# Mutational analysis of a nanobody against RelE

The target was the archaeal addiction module toxin RelE.

Target sequence: MPLPAAYSDRLLQDVKKLDRRRRELVFKKIEKILLNPELGKPLHAPLHDYKSERLENLRIIYKISEESVVFAWLDARGRVYK

Starting nanobody, numbered sequentially along the chain: EVQLVESGGGLVQPGGSLRLSCAASGFTSRIAAMGWFRQAPGQEREFVALIGIKEGFDDYSDSAKGRFTISRDNAKNTVYLQMNSLKPEDTGVYFCAASLTGAGPYRLSVYNYWGQGTQVTVSS

The predicted pose of the binder on its target:
């Protein structure tokens, strides 16, 4: 059974900065992440409890807890930031 | 184990208003998000509004933004859709839906429970 999503305040602030199309894409990717949250790319220390998944020029940062998958922030490093 | 019952649909003239209600019952403590979707004849069901993934967060389709307001009364386990400035294009069956995961709340597939729908007709 997939764990539910939990959203940090920081993630939702980051999402609200996006246009509607990208907000929908973020949540569509979150749906896919929840199917197999173990498959995300682990981050390096000191963030080694976190994983990332890419979406266009964004990365969705999350961690798996006992009760939920916690979506923590968006990372917009690399290419053009909207 | 969750039941959703919509009400408040009807016939209105363009420019009019309606308030839809969705009463949730059963095992409601596990609902992570709720949404409204609509379906015009011959069309696919489409997203209208969502609430509940986190306190204070809601969102709307482009066509609903500025005209529709989703709200929730937790004491009554009821979600509302206030629809103002209605247009003929808003005509359709409106469905309330509930998701146990809150993931992808814009997508039909995320929603585990659906109401029967309530008809909204905007016509002169």
């Amino acid at each position: 059974m997939p764990l539910p999503a939990a959203y940090s305040d920081r993630l939702l602030q980051d999402v609200k900065k996006l246009d509607r199309r990208r907000r929908e894409l973020v949540f569509k990717k979150i749906e896919k992440i929840l199917l197999n949250p173990e498959l995300g790319k682990p981050l390096h220390a000191p963030l080694h409890d976190y994983k990332s998944e890419r979406l266009e020029n964004l990365r969705i940062i999350y961690k798996i807890s006992e009760e939920s998958v916690v979506f923590a922030w968006l990372d917009a490093r690399g290419r053009v930031y909207k | 184990e969750v039941q959703l019952v919509e009400s408040g649909g009807g016939l209105v003239q363009p420019g009019g208003s309606l308030r839809l209600s969705c009463a949730a019952s059963g095992f409601t403590s596990r609902i992570a998000a709720m949404g409204w979707f609509r379906q015009a004849p011959g069309q696919e069901r489409e997203f209208v509004a969502l609430i509940g993934i986190k306190e204070g967060f809601d969102d709307y389709s482009d066509s609903a933004k500025g005209r529709f307001t989703i709200s929730r009364d937790n004491a009554k386990n009821t979600v509302y859709l206030q629809m103002n400035s209605l247009k003929p294009e808003d005509t359709g069956v409106y469905f309330c839906a509930a998701s146990l995961t809150g993931a992808g709340p814009y997508r039909l597939s995320v929603y585990n429970y659906w109401g029967q729908g309530t008809q909204v007709t905007v016509s002169s």

All structures and binding outcomes were predicted from modelled complexes, not measured.

## 1. D59Q/P105I/R107W

In the starting binder, D59 in CDR2 formed a salt bridge with target R23, while in CDR3, P105 rested on target F27 and R107 paired with target E31. When it came to these mutations, predicted binding got worse. The variant could not be placed reliably on the target. Losing the charge pairs was a plausible cause, although the proline substitution may have contributed.

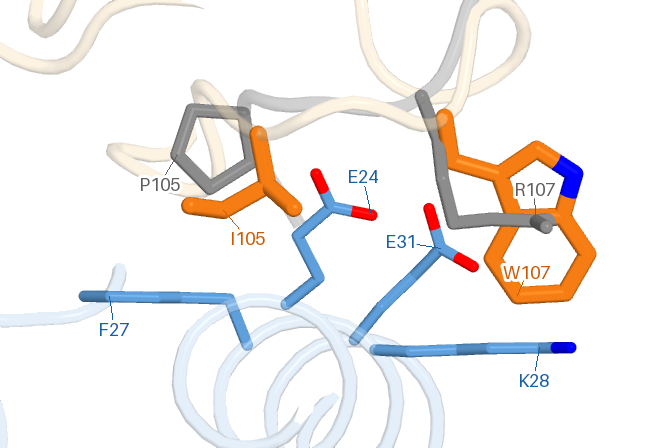
R107W and P105I overlaid on the earlier pose, with old side chains gray, new ones orange and target E24, F27, K28 and E31 blue. Each close-up shows one of several predicted models, with close polar atoms joined by dashes; the text goes by what most predictions agree on, which may be fewer bonds.

## 2. F57I/T101V/S109K

Binder F57 lay against target L12 and K16, whereas T101 and S109 only grazed target A5 and E31, respectively. The combination seemed to hurt predicted binding severely, and no dependable complex emerged. Isoleucine may have covered the target helix less well than an aromatic ring, but its effect was not isolated.

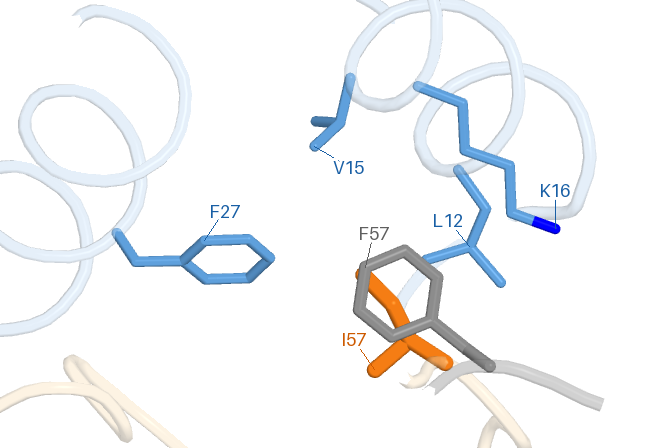
F57I beside target L12, V15, K16 and F27.

## 3. G102S

One change was made to CDR3, at G102, whose backbone hydrogen-bonded to target Y7. The predicted outcome was an improvement in binding, and this design became the current lead.

S102 kept the hydrogen bond and also packed against target Y7. Binder E55 and F57 gained contact with that tyrosine, E55 replaced binder K54 in bonding to its backbone, and binder I53 lost touch with target Y7 and F27. A small side chain probably allowed a closer fit along the target strand.

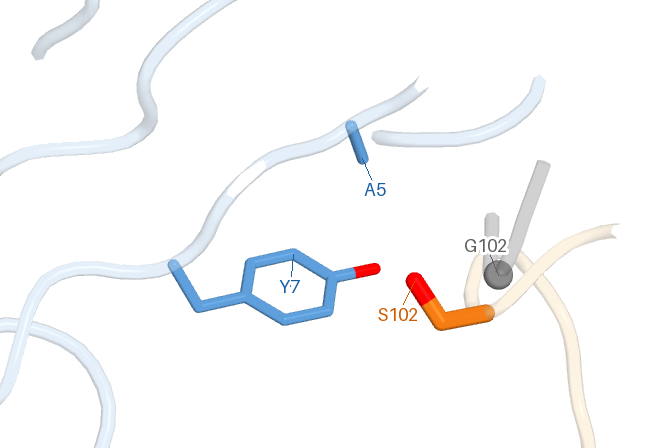
G102S beside target A5 and Y7.

## 4. D59W/G104F/R107N

Binder D59 and R107 still paired with target R23 and E31, and G104 made a main-chain hydrogen bond with target F27. Following the mutations, predicted binding was greatly reduced relative to the current lead, with no reliable placement. The likely causes were the lost salt bridges and a bulky ring where glycine had approached the helix closely.

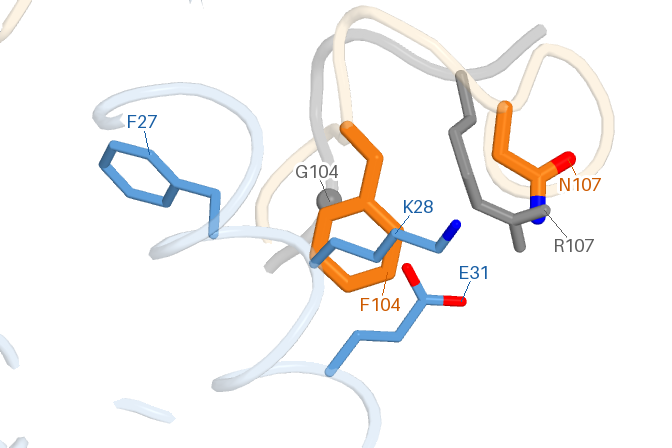
G104F and R107N overlaid on the earlier pose, near target F27, K28 and E31.

## 5. T28I/G56P/D58T

Binder G56 brushed target L12, while T28 and D58 had no persistent partner. With these mutations, modelled binding got worse. P56 and T58 lightly touched target L12 and K16, respectively. Binder F57 shifted from target Y7 to V15 and K16, S102 lost its packing on target Y7, and binder R107 approached the similarly charged target K28. Poorer coverage of the tyrosine may have explained the decline.

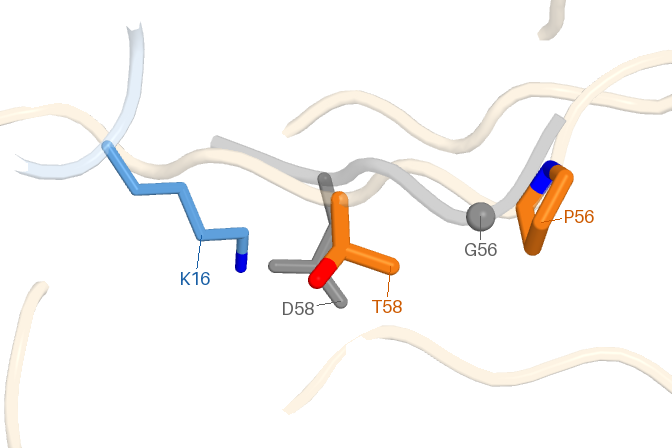
D58T and G56P with target K16.

## 6. T28I

Binder T28, in CDR1, made no sustained contact with the target. On its own, T28I seemed to hurt predicted binding. The isoleucine also found no partner, yet target Y7 lost its hydrogen bond to binder E55 and its packing with binder F57. Local contacts did not explain this indirect effect.

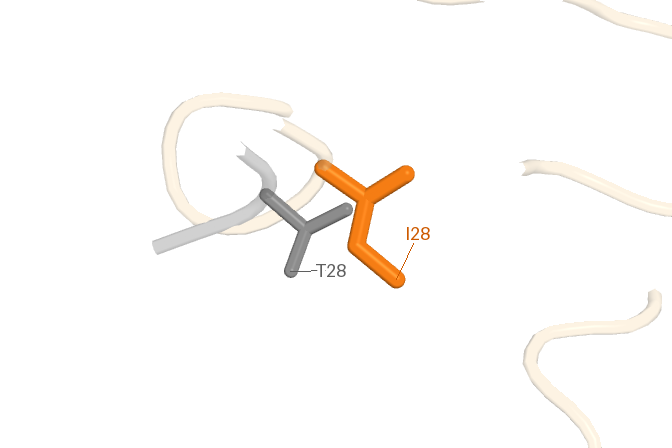
T28I, with no target residue near enough to draw.

## 7. G56P

A single change was made in CDR2, where G56 skimmed target L12. The computed outcome was a decline in binding. Proline kept that faint contact, binder F57 reached target V15 and K16, and the backbone of binder D58 bonded to that lysine. However, target Y7 again lost the bond from binder E55 and the packing from F57. The rigid proline may have reshaped the loop unfavorably.

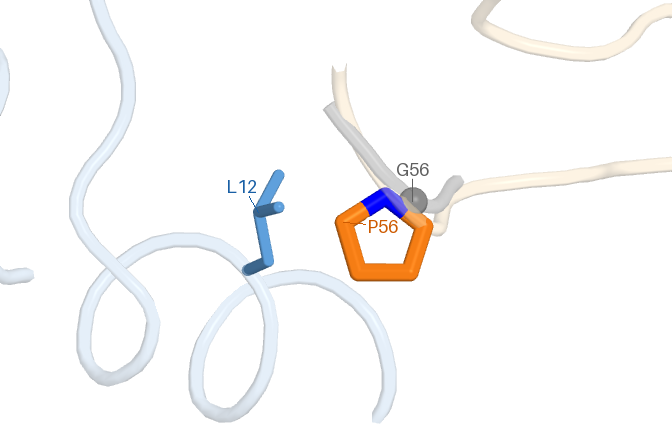
G56P beside target L12.

## 8. G56D/P105V/L108A

Binder G56 lay at the edge of target L12, P105 sat on target F27, and L108 had no stable contact. Following their replacement, predicted binding was sharply reduced, and no credible complex was obtained. Both designs lacking P105 had fared poorly, hinting that it shaped CDR3, though neither changed it alone.

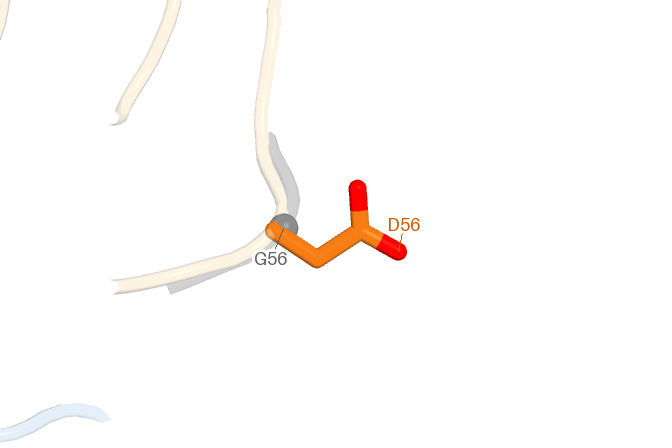
G56D overlaid on the earlier pose, with no target residue near enough to draw.

## 9. G104S/Y106I/R107H

In CDR3, G104 bonded to the backbone of target F27, Y106 lay across target R20, E24 and F27, and R107 paired with target E31. When it came to this set, predicted binding got much worse, and the binding geometry was uncertain. The mutations probably disturbed both packing and charge pairing along the same target helix.

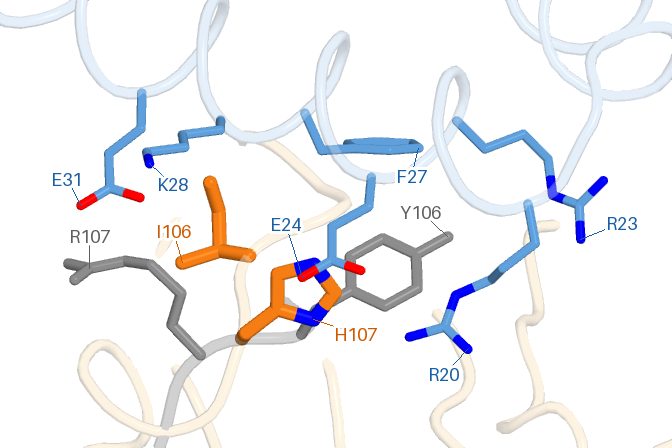
Y106I and R107H overlaid on the earlier pose, near target R20, R23, E24, F27, K28 and E31.

## 10. Y106R

This design altered only binder Y106, which covered target R20, E24 and F27. Arginine seemed to hurt modelled binding badly, leaving no trustworthy placement. It presumably could not reproduce the broad packing surface of the ring, and its charge may have been repelled by target R20 and R23.

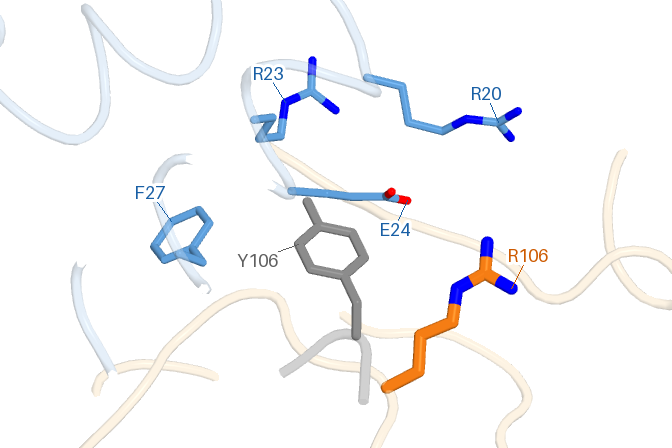
Y106R among target R20, R23, E24 and F27.

## 11. G52L/G56D/L108P

Changes were made at binder G52 and L108, which lacked lasting contacts, and at G56, which grazed target L12. The predicted outcome was a large improvement in binding. This design, retaining G102S, became the current lead.

L52 in CDR2 now packed against target Y7 and F27, while D56 and P108 had no regular partners. Binder F57 traded target Y7 for V15 and K16, the D58 backbone bonded to target K16, and E55 lost its hydrogen bond to target Y7. The same rearrangement had accompanied the decline with G56P, so it was unlikely to explain the gain. Leucine plausibly filled a hydrophobic gap and proline may have stiffened CDR3, but the contributions were not separated.

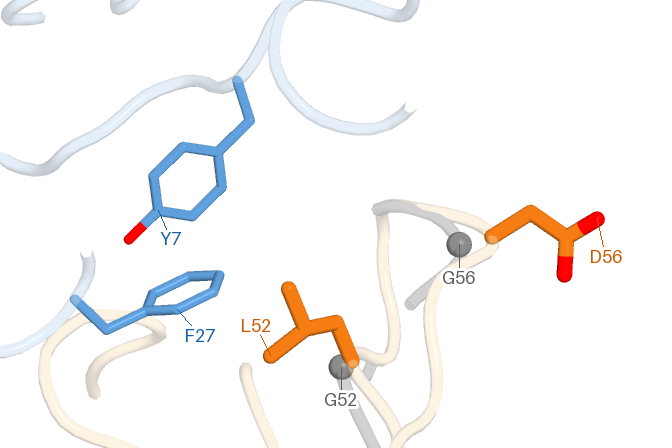
G52L and G56D with target Y7 and F27.

## 12. F57A/D58W/V110N

In the current lead, F57 contacted target L12, V15, K16 and F27, D58 held target K16 through a backbone hydrogen bond and a salt bridge, and V110 brushed target E31. Following the mutations, predicted binding was strongly reduced, and the variant could not be positioned reliably. Removing the ring probably left a cavity, perhaps compounded by the bulky tryptophan next to it.

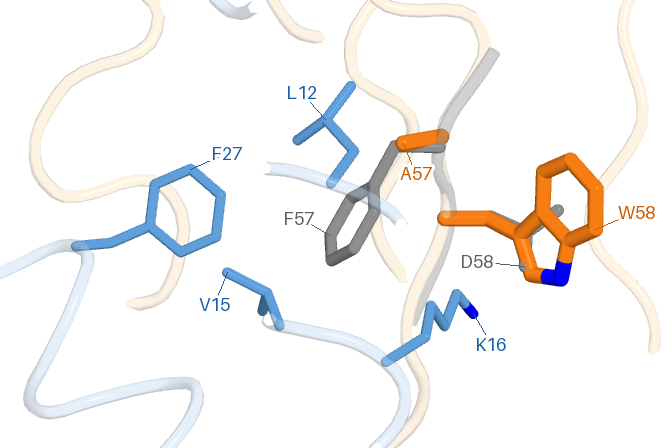
F57A and D58W overlaid on the earlier pose, near target L12, V15, K16 and F27.

## 13. L52F/D56S/D58E

Binder L52 touched target Y7 and F27, D56 had no consistent partner, and D58 paired with target K16. With these mutations, predicted binding stayed about where it was, and the current lead was kept. F52 contacted the same aromatic residues, S56 grazed target L12, and E58 kept the backbone bond to target K16 without the salt bridge. Position 52 apparently accommodated either hydrophobic side chain.

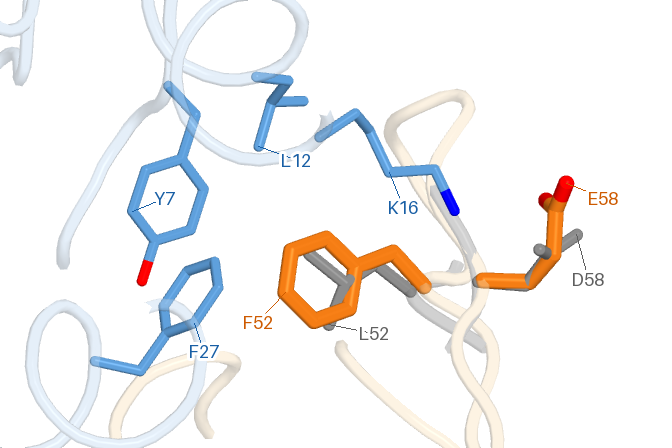
L52F and D58E with target Y7, L12, K16 and F27.

## 14. Y106A

Binder Y106 now spanned target R20, R23, E24 and F27. Truncating it seemed to hurt predicted binding greatly. Alanine kept only marginal contact with target R20, and binder L52 lost its packing on target F27. Since no charge was introduced, the result suggested that the tyrosine's own packing mattered, consistent with Y106R.

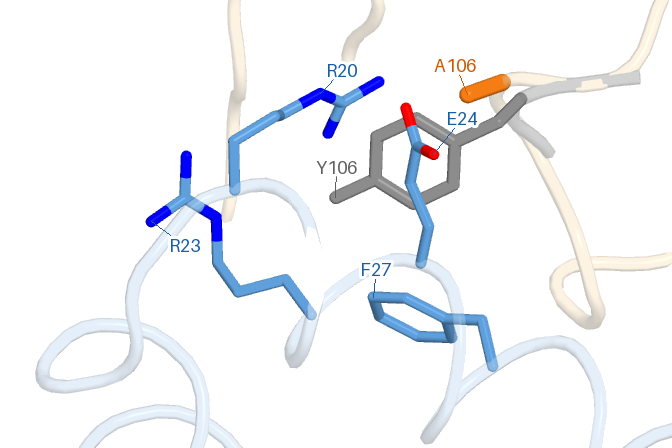
Y106A among target R20, R23, E24 and F27.

## 15. D59G/A103Y/R107Y

The binder was changed at D59, which paired with target R23, and at A103 and R107, which met target E31 through packing and a salt bridge, respectively. The computed outcome was a steep decline in binding, without a convincing complex. Lost charge complementarity was again a likely factor, and tyrosine at position 103 may have crowded the helix.

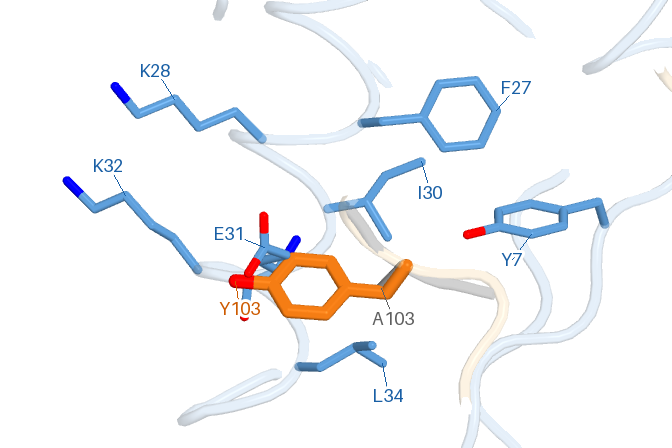
A103Y overlaid on the earlier pose, near target Y7, F27, K28, I30, E31, K32 and L34.

## 16. S29G/I53S/D58E

Binder S29 in CDR1 and I53 in CDR2 had no persistent contacts, while D58 engaged target K16. Following the mutations, predicted binding was essentially unaltered, and the current lead was retained. E58 no longer held the target, but the backbone of binder D56 bonded to target K16, possibly compensating.

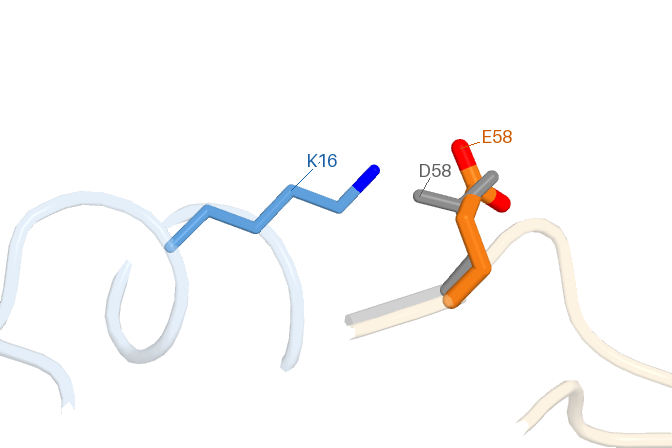
D58E with target K16.

## Requirements of the RelE surface

The best design overall was design 11, carrying G52L/G56D/G102S/L108P. It was predicted to bind far better than the starting nanobody, with moderate confidence in its modelled interface.

Final sequence: EVQLVESGGGLVQPGGSLRLSCAASGFTSRIAAMGWFRQAPGQEREFVALILIKEDFDDYSDSAKGRFTISRDNAKNTVYLQMNSLKPEDTGVYFCAASLTSAGPYRPSVYNYWGQGTQVTVSS

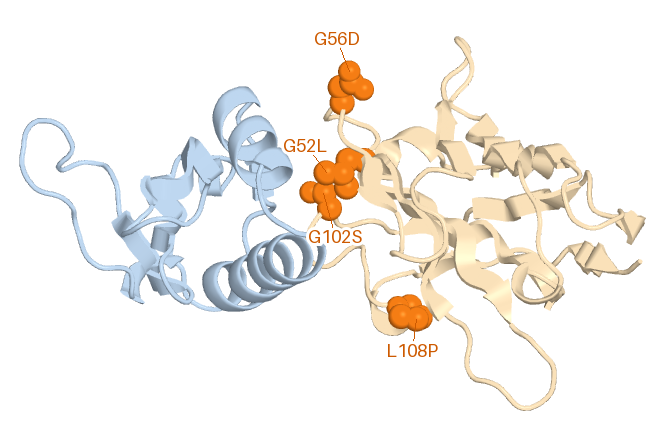
The final complex, with the target pale blue, the binder pale orange and side chains that differ from the start as orange spheres.

The predictions favored hydrophobic coverage of target Y7, F27 and the adjoining helical surfaces. Binder Y106 was the clearest requirement, as neither arginine nor alanine could replace it, and serine was preferred to glycine at position 102, beside target Y7. Evidence from combined mutations supported leucine or phenylalanine at binder position 52 and an aromatic ring at 57, against target L12, V15 and K16.

Around this core, the models favored an acidic binder residue at 59 facing target R23 and a basic one at 107 facing target E31, although neither was mutated alone. The salt bridge from binder D58 appeared dispensable. The predictions argued against isoleucine at binder position 28 and proline at 56 and, less directly, against enlarging A103 or G104 or replacing P105, where CDR3 ran close along the target helix.